The target was the chi subunit of DNA polymerase III from Gammaproteobacteria.

Target sequence: MTRVDFYILADADPGQRDHYTCRLVEKAWRRGLRIFIHCADEADAAQLDERLWTFRDRAFLPHERSPGSDDTAVVLGSGDQPPATFDLLVNRAPEPPLFFSQFERVAEVVNQDPAVRDPGRRRFAFYRDRGYSLHHHRIEEAAA

Starting antibody Fv, numbered sequentially along each chain: VH: QVQLQESGAEVMKPGASVKISCKATGYTFTSHAMEWVKQRPGHGLEWIGEIDPGNGETYYNEKFKGKATFTADTSSNTAYMQLSSLTSEDSAVYYCARDPQLDGYWGQGTTLTVSS VL: DIELTQSPATLSVTPGDSVSLSCRASQSIFWFLHWYQQKSHESPRLLIKYAADLQSGIPSRFSGSGSGTDFTLSINSVETEDFGMYFCQQMAEKPFTFGGGTKLEIK

Predicted starting complex, target first:
């Protein structure tokens, strides 16, 4: 059964949301997971793709745009259905993608921008009402 | 249809221990965490902590670590809270409540009176 | 720990009045706030979950609003059965703290 985790940021900064997303993906990748990042649109995918290259000096995080090769552990896409071989879905779209339940885990990163928060709250209700294993994590701004 | 039935009122002496029970019916006991709440006049409601009956995992509010101990018996669908080293500050009504399924089912409350 | 401050402490109203009760959090709790009613010698009763979601079986005169740190419970046209205590609880992070309560009483 799919587990859903919401990571809820206290600010409204899109840069901080992208940065946190990259760190989440890197952590999952280092644990050996295969990650599909479902972006809101092609512009979102392009921006996050660039951020994955640059979010940390000396970071090496191999990734490809969809469809990706069978060997790539991190793939970004918008609108496309991924192969069923991924472990983690990172959702950035306003609606849950129809294929979300093919994944063992779904990660949702939301902040306090109403354009992000309000759809995120609706997705939270969507997962809750269907009985998925649903968890939320309050993410403090970096005092560190 | 969901019901949480707590054990009856208790009168205890300082220094004793007491075990309050919460029997769950009308749902799959292991599917929801069981929470415990303390209510005293003038102190409002205080969250004590929770237990996941499916795996036995517990979380305690720091204020109640060393005071409260949670257990769950899946064969009887009953959650327990033991309070140790009782003082007059432990005199209160204690509730069990089913969360986090967000549906707000509470036990009827167990009144504990600690007096010499 | 996240503190919740409820105001006013007491609200005296006549049946038929419309009222609003405030709950403020010391830190953002997003939408993770519940509202409870408690009548004398009864256990708490969930009214509103996740700031705005009306619990099944609760009359539609109850509504909730807010996000972040400022939350409101509204009762449109108070009925005699509505008098009692009202508590908010945050579910954003453990420990899941409660507000001090607002007493709604007849005047």
């Amino acid at each position: 059964m799919t587990r859903v985790d919401f990571y809820i940021l206290a600010d409204a900064d899109p840069g901080q949301r992208d940065h946190y997303t990259c760190r989440l993906v890197e952590k999952a990748w280092r644990r050996g997971l295969r990650i599909f990042i479902h972006c809101a649109d092609e512009a979102d995918a392009a921006q996050l793709d660039e951020r994955l290259w640059t979010f940390r000096d000396r970071a090496f995080l191999p990734h490809e745009r969809s469809p990706g090769s069978d060997d790539t552990a991190v793939v970004l896409g918008s609108g496309d259905q991924p192969p069923a071989t991924f472990d983690l879905l990172v959702n950035r779209a306003p609606e849950p993608p129809l294929f979300f339940s093919q994944f063992e885990r779904v990660a949702e990163v939301v902040n306090q921008d109403p354009a992000v928060r309000d759809p995120g709250r609706r997705r939270f209700a969507f997962y809750r009402d269907r009985g998925y294993s649903l968890h939320h994590h309050r993410i403090e701004e970096a005092a560190a | 249809q969901v019901q949480l039935q707590e054990s009856g009122a208790e009168v205890m002496k300082p220094g004793a221990s007491v075990k309050i029970s919460c029997k769950a019916t009308g749902y799959t006991f292991t599917s929801h965490a069981m929470e415990w709440v303390k209510q005293r006049p003038g102190h409002g409601l205080e969250w004590i902590g929770e237990i996941d009956p499916g795996n036995g995992e517990t979380y305690y509010n720091e204020k109640f670590k060393g005071k409260a101990t949670f257990t769950a018996d899946t064969s009887s669908n009953t959650a327990y809270m033991q309070l140790s080293s009782l003082t007059s500050e432990d005199s209160a009504v204690y509730y069990c409540a089913r969360d986090p399924q967000l549906d707000g089912y509470w036990g009827q409350g167990t009144t504990l009176t600690v007096s010499s | 720990d996240i503190e919740l401050t409820q105001s006013p402490a007491t609200l005296s109203v006549t049946p038929g009045d419309s009222v609003s009760l405030s709950c403020r959090a010391s830190q953002s709790i997003f939408w993770f706030l519940h509202w409870y009613q408690q009548k004398s010698h009864e256990s708490p009763r969930l009214l509103i979950k996740y700031a705005a979601d009306l619990q099944s079986g609760i009359p539609s005169r109850f509504s909730g609003s807010g996000s972040g740190t400022d939350f409101t419970l509204s009762i449109n046209s108070v009925e005699t059965e509505d008098f009692g205590m009202y508590f908010c609880q945050q579910m954003a992070e453990k420990p899941f703290t409660f507000g001090g309560g607002t007493k709604l009483e007849i005047k």

No binding was measured; every structure and outcome here is a computed prediction.

With heavy-chain L102F and light-chain Y50H and A52V applied, predicted binding was greatly enhanced. Phe102 and Val52 rested against target Arg128 and Arg121 respectively, which their smaller predecessors had only grazed. His50 kept the tyrosine's contact with target Phe124 and Arg128, but traded a backbone hydrogen bond to Arg121 for a hydrogen bond to Arg128. The credit could not be divided on this candidate alone, and all three edits entered the parent sequence.

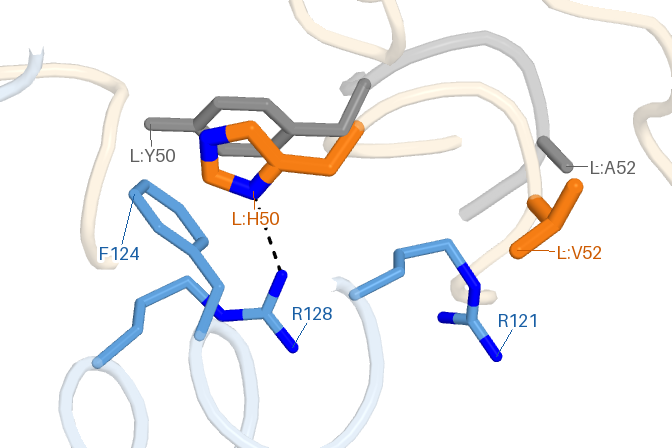
Light-chain Y50H and A52V, with old side chains in gray, new ones in orange, and target Arg121, Phe124 and Arg128 in blue. These views use one predicted model apiece and draw its polar contacts as dashes; the text counts only contacts that most of the models share.

The computed verdict on heavy-chain F102W with light-chain A92P was much worse binding. Phe102 had lain against target Arg128, and the Ala92 backbone had hydrogen-bonded to target His136. Proline restricts the backbone and lacks an amide hydrogen, so it may have disturbed that bond, but the candidate could not be placed reliably and was dropped.

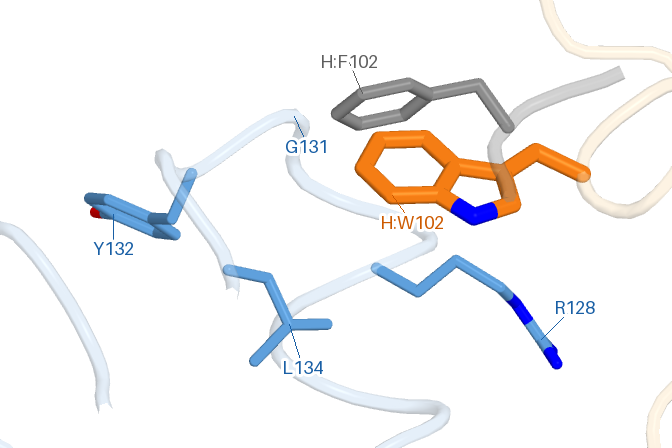
Heavy-chain F102W with target Arg128, Gly131, Tyr132 and Leu134.

Swapping in light-chain I29R was predicted to leave a weaker binder. Ile29 had made no consistent target contact, whereas arginine brought a positive charge near target Arg138. Repulsion plausibly outweighed a new hydrogen bond from heavy-chain Gln101 to the backbone of target Leu134, and isoleucine stayed.

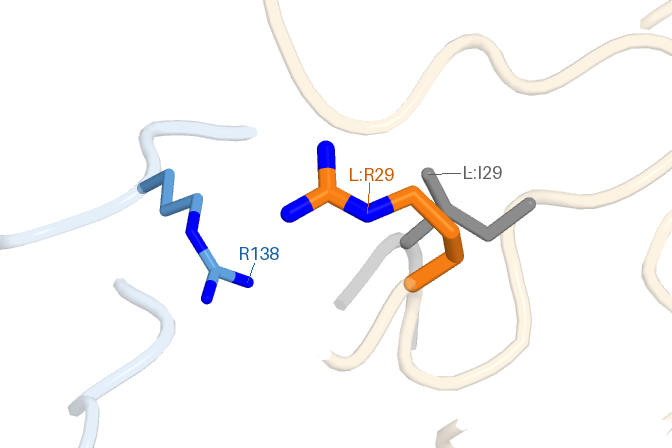
Light-chain I29R with target Arg138.

For heavy-chain Q101Y with light-chain V52E and E93Y, the model expected binding to fall sharply. Tyrosine at 93 removed the charge that had paired with target Arg138, glutamate replaced the valine lying against target Arg121, and Tyr101 added bulk where glutamine had only brushed the target. No dependable complex emerged to show which mattered, and none was kept.

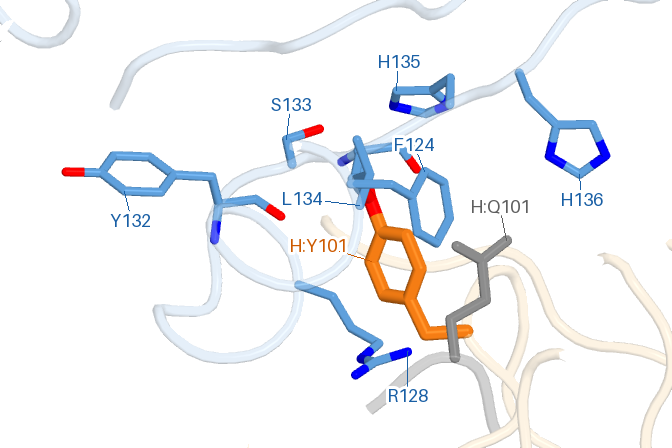
Heavy-chain Q101Y with target residues including Phe124, Arg128, Leu134 and His136.

With heavy-chain F102L and light-chain S28I and I29W, the candidate ranked far below the parent sequence in predicted binding. It gave up the ring against target Arg128 and added hydrophobic bulk at two loop positions that had scarcely engaged the target. That loop may have been distorted, but the binding mode was too uncertain to tell. The parent sequence stood.

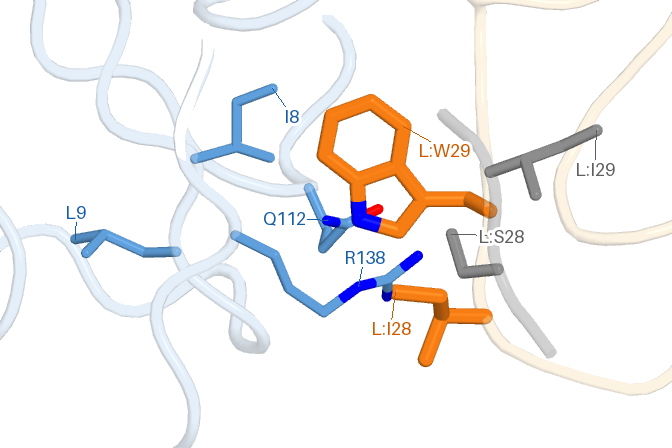
Light-chain I29W and S28I, laid onto the earlier design's pose, with target Ile8, Leu9, Gln112 and Arg138.

The binder was next changed by heavy-chain F102D and light-chain S28G and E93D, and what followed was a predicted impairment. Asp102 only skimmed target Arg128, despite its complementary charge. Gly28 made a backbone hydrogen bond to target Arg138, and Asp93 kept the salt bridge there but sat near the like-charged target Glu140. Light-chain Trp31, Val52 and Ser67 also lost contacts with target Phe6, Arg121 and Arg117 respectively, suggesting a wider loosening. The combination was discarded.

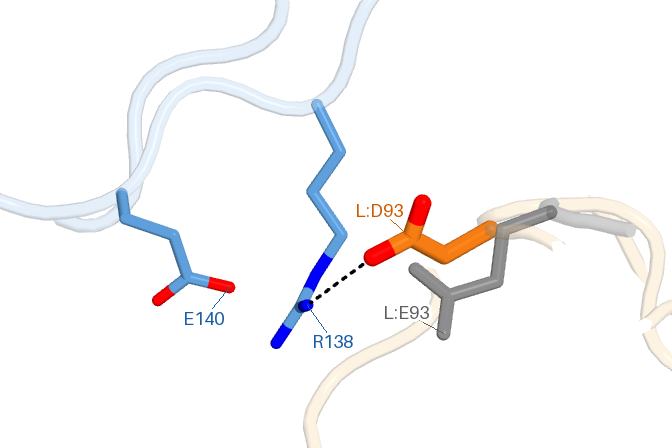
Light-chain E93D with target Arg138 and Glu140.

With heavy-chain Q101W applied, modelled binding was greatly reduced. Glutamine had lightly touched target Phe124, Arg128, Leu134 and His136; tryptophan found no stable contact, and the binder shifted position. The large ring probably did not fit the original arrangement, and Gln101 remained.

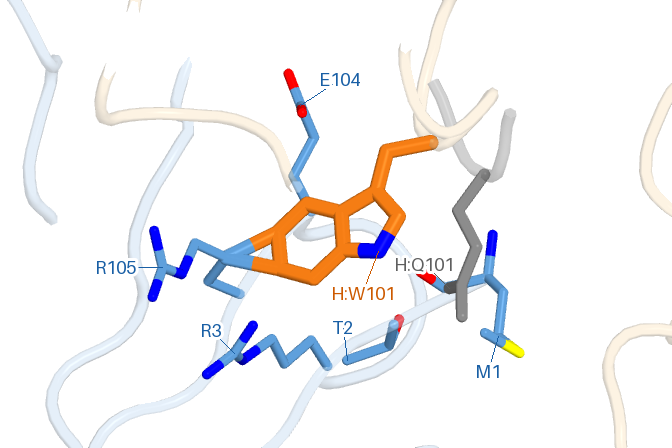
Heavy-chain Q101W, with the old binder laid onto the new pose, and target Met1, Thr2, Arg3, Glu104 and Arg105.

The computed verdict on heavy-chain F102M with light-chain A92P was far poorer binding. No trustworthy structure showed what became of their contacts with target Arg128 and His136. Both candidates containing Pro92 had now fared badly, which cast suspicion on it, although each also altered heavy-chain 102. Neither edit was retained.

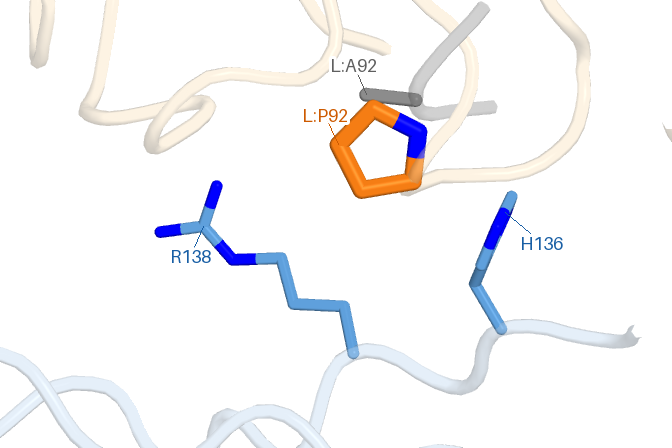
Light-chain A92P with target His136 and Arg138.

Swapping in light-chain E93D alone was predicted to give a stronger binder. The shorter acid preserved the salt bridge to target Arg138, while heavy-chain Gln101 settled against target Arg128 and light-chain Ser28 hydrogen-bonded to target Gln112. Aspartate may have let the loops seat more closely. The result pointed to F102D, S28G or the combination as the earlier problem, and Asp93 joined the parent sequence.

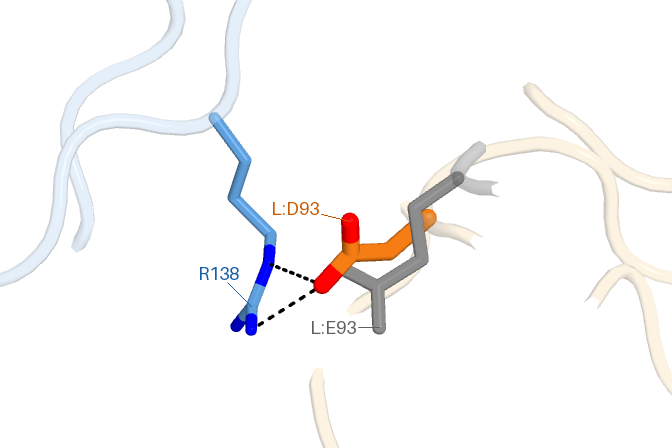
Light-chain E93D with target Arg138.

For light-chain A92I, the model expected binding to rise. Isoleucine kept the backbone hydrogen bond to target His136 and added contact with target Arg138, whose long side chain offers surface to a nonpolar neighbour. That apparently outweighed losing the Gln101 and Ser28 contacts just gained, along with the backbone bond from light-chain Met91 to target His136. The edit was carried forward.

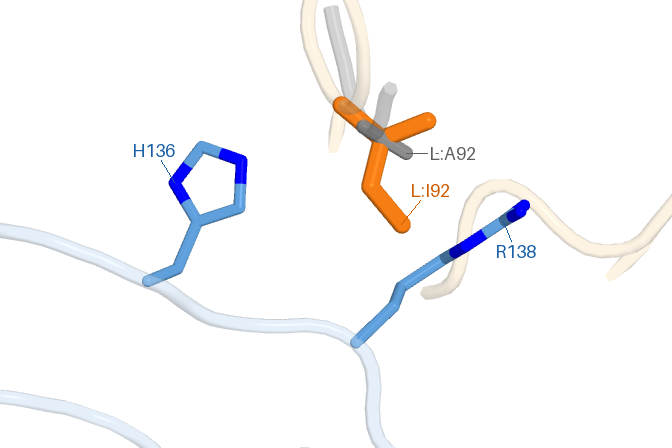
Light-chain A92I with target His136 and Arg138.

With light-chain H50Y, the candidate ranked far below the parent sequence as a predicted binder. The restored tyrosine lay against target Phe124 and Arg128 but lacked histidine's hydrogen bond to Arg128, and light-chain Asp53 lost its packing there. This isolated reversal suggested that the compact, polar ring mattered for holding that arginine. His50 stayed.

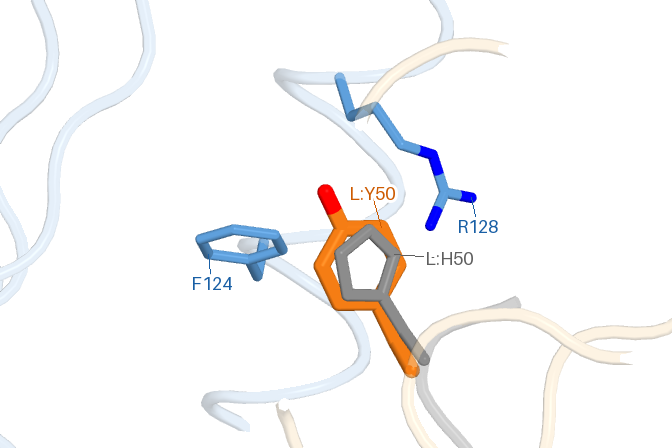
Light-chain H50Y with target Phe124 and Arg128.

Heavy-chain P100R was then paired with light-chain H50Y, and the computed consequence was impaired binding. Neither proline nor arginine at 100 engaged the target consistently. Tyr50 again lacked the hydrogen bond to target Arg128, and light-chain Lys49 and Asp53 both lost packing against it. The contacts did not clearly explain why the drop was milder than with H50Y alone, although light-chain Ser28 regained its bond to target Gln112. Both edits were set aside.

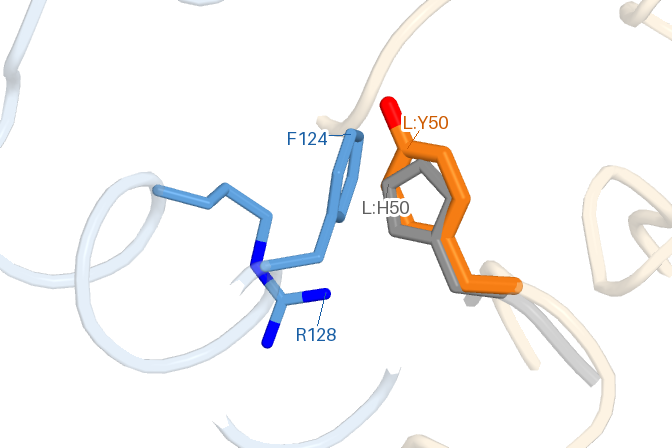
Light-chain H50Y beside target Phe124 and Arg128.

With heavy-chain F102G applied, binding was predicted to be roughly maintained. Phe102 only grazed target Arg128 in this parent sequence, and glycine made no lasting contact. The ring therefore seemed to contribute little by this stage, but the edit offered no gain and was not adopted.

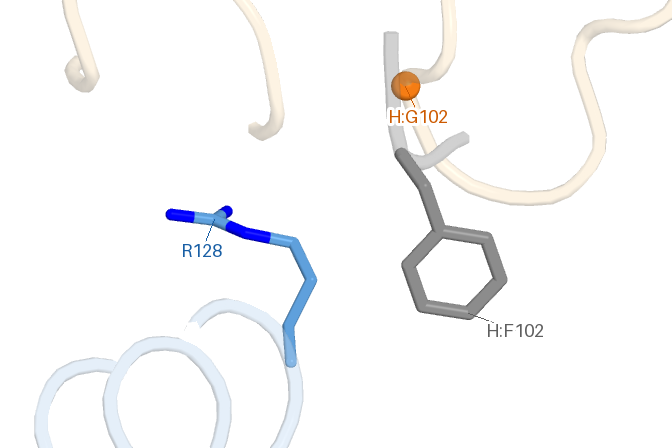
Heavy-chain F102G with target Arg128.

The modelled verdict on light-chain H50M was worse binding. Methionine spread across target Arg121, Phe124 and Ala125, but the hydrogen bond to target Arg128 disappeared, as did the packing of light-chain Asp53 there. As with tyrosine, packing alone appeared unable to replace the polar interaction, and histidine was kept.

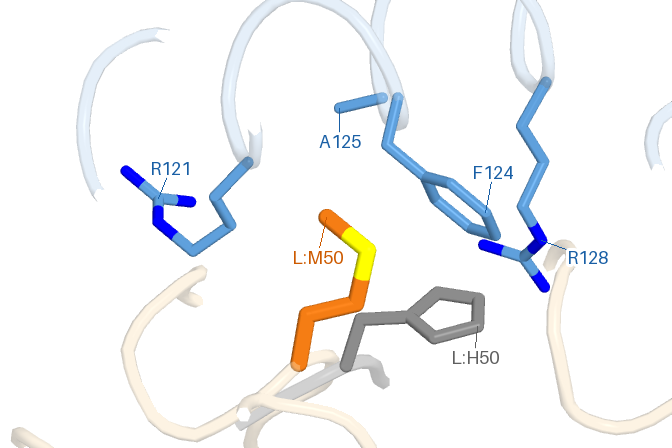
Light-chain H50M with target Arg121, Phe124, Ala125 and Arg128.

Swapping in light-chain Q27H and F30M was expected to leave a stronger binder. His27 gave up glutamine's hydrogen bond to target Arg138, and Met30 kept contact with target Ile8, Val110 and Arg117 while losing Asn111 and Gln112. The gains lay elsewhere in the light chain: Ser28 hydrogen-bonded to target Gln112, Met91 recovered its backbone bond to target His136, and Ile92 reached target Ile8. Flexible methionine may have let its neighbours settle, but neither edit was tested alone. Both were kept.

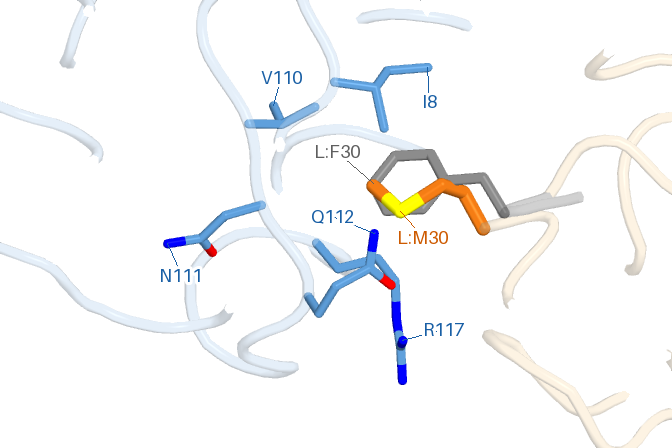
Light-chain F30M with target Ile8, Val110, Asn111, Gln112 and Arg117.

That candidate was the best overall, with a confidently modelled interface and far better predicted binding than the start. It carried heavy-chain L102F and light-chain Q27H, F30M, Y50H, A52V, A92I and E93D.

Final sequence: VH: QVQLQESGAEVMKPGASVKISCKATGYTFTSHAMEWVKQRPGHGLEWIGEIDPGNGETYYNEKFKGKATFTADTSSNTAYMQLSSLTSEDSAVYYCARDPQFDGYWGQGTTLTVSS VL: DIELTQSPATLSVTPGDSVSLSCRASHSIMWFLHWYQQKSHESPRLLIKHAVDLQSGIPSRFSGSGSGTDFTLSINSVETEDFGMYFCQQMIDKPFTFGGGTKLEIK

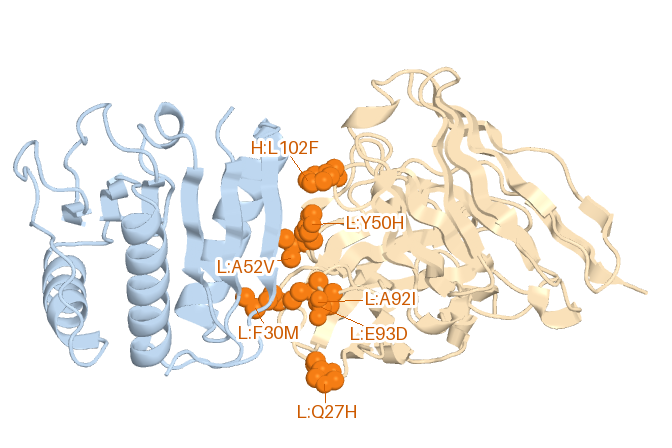
The whole final complex, with the target in pale blue, the binder in pale orange, and side chains that differ from the start as orange spheres.

The predictions favored an interface carried mostly by the light chain, with a hydrophobic centre bordered by target arginines. Light-chain Met30, Trp31 and Phe32 together covered target Phe6, Ile8, Val110 and Phe124, although 31 and 32 were never varied. Light-chain Val52 lay against target Arg121, and light-chain Ser67 hydrogen-bonded to target Arg117.

The clearest preferences came from single light-chain edits. Position 50 favored histidine, which touched target Phe124 and hydrogen-bonded to Arg128 alongside the salt bridge from light-chain Asp53. Position 92 favored a branched hydrophobic residue that preserved the backbone bond to target His136, and 93 favored the shorter acid opposite target Arg138. Heavy-chain 102 appeared not to need its ring.

The predictions disfavored tyrosine or methionine at light-chain 50, a positive charge at light-chain 29, and tryptophan at heavy-chain 101. On weaker evidence, from combined edits only, they also argued against proline at light-chain 92, added bulk at light-chain 28 and 29, and removing the acid at light-chain 93.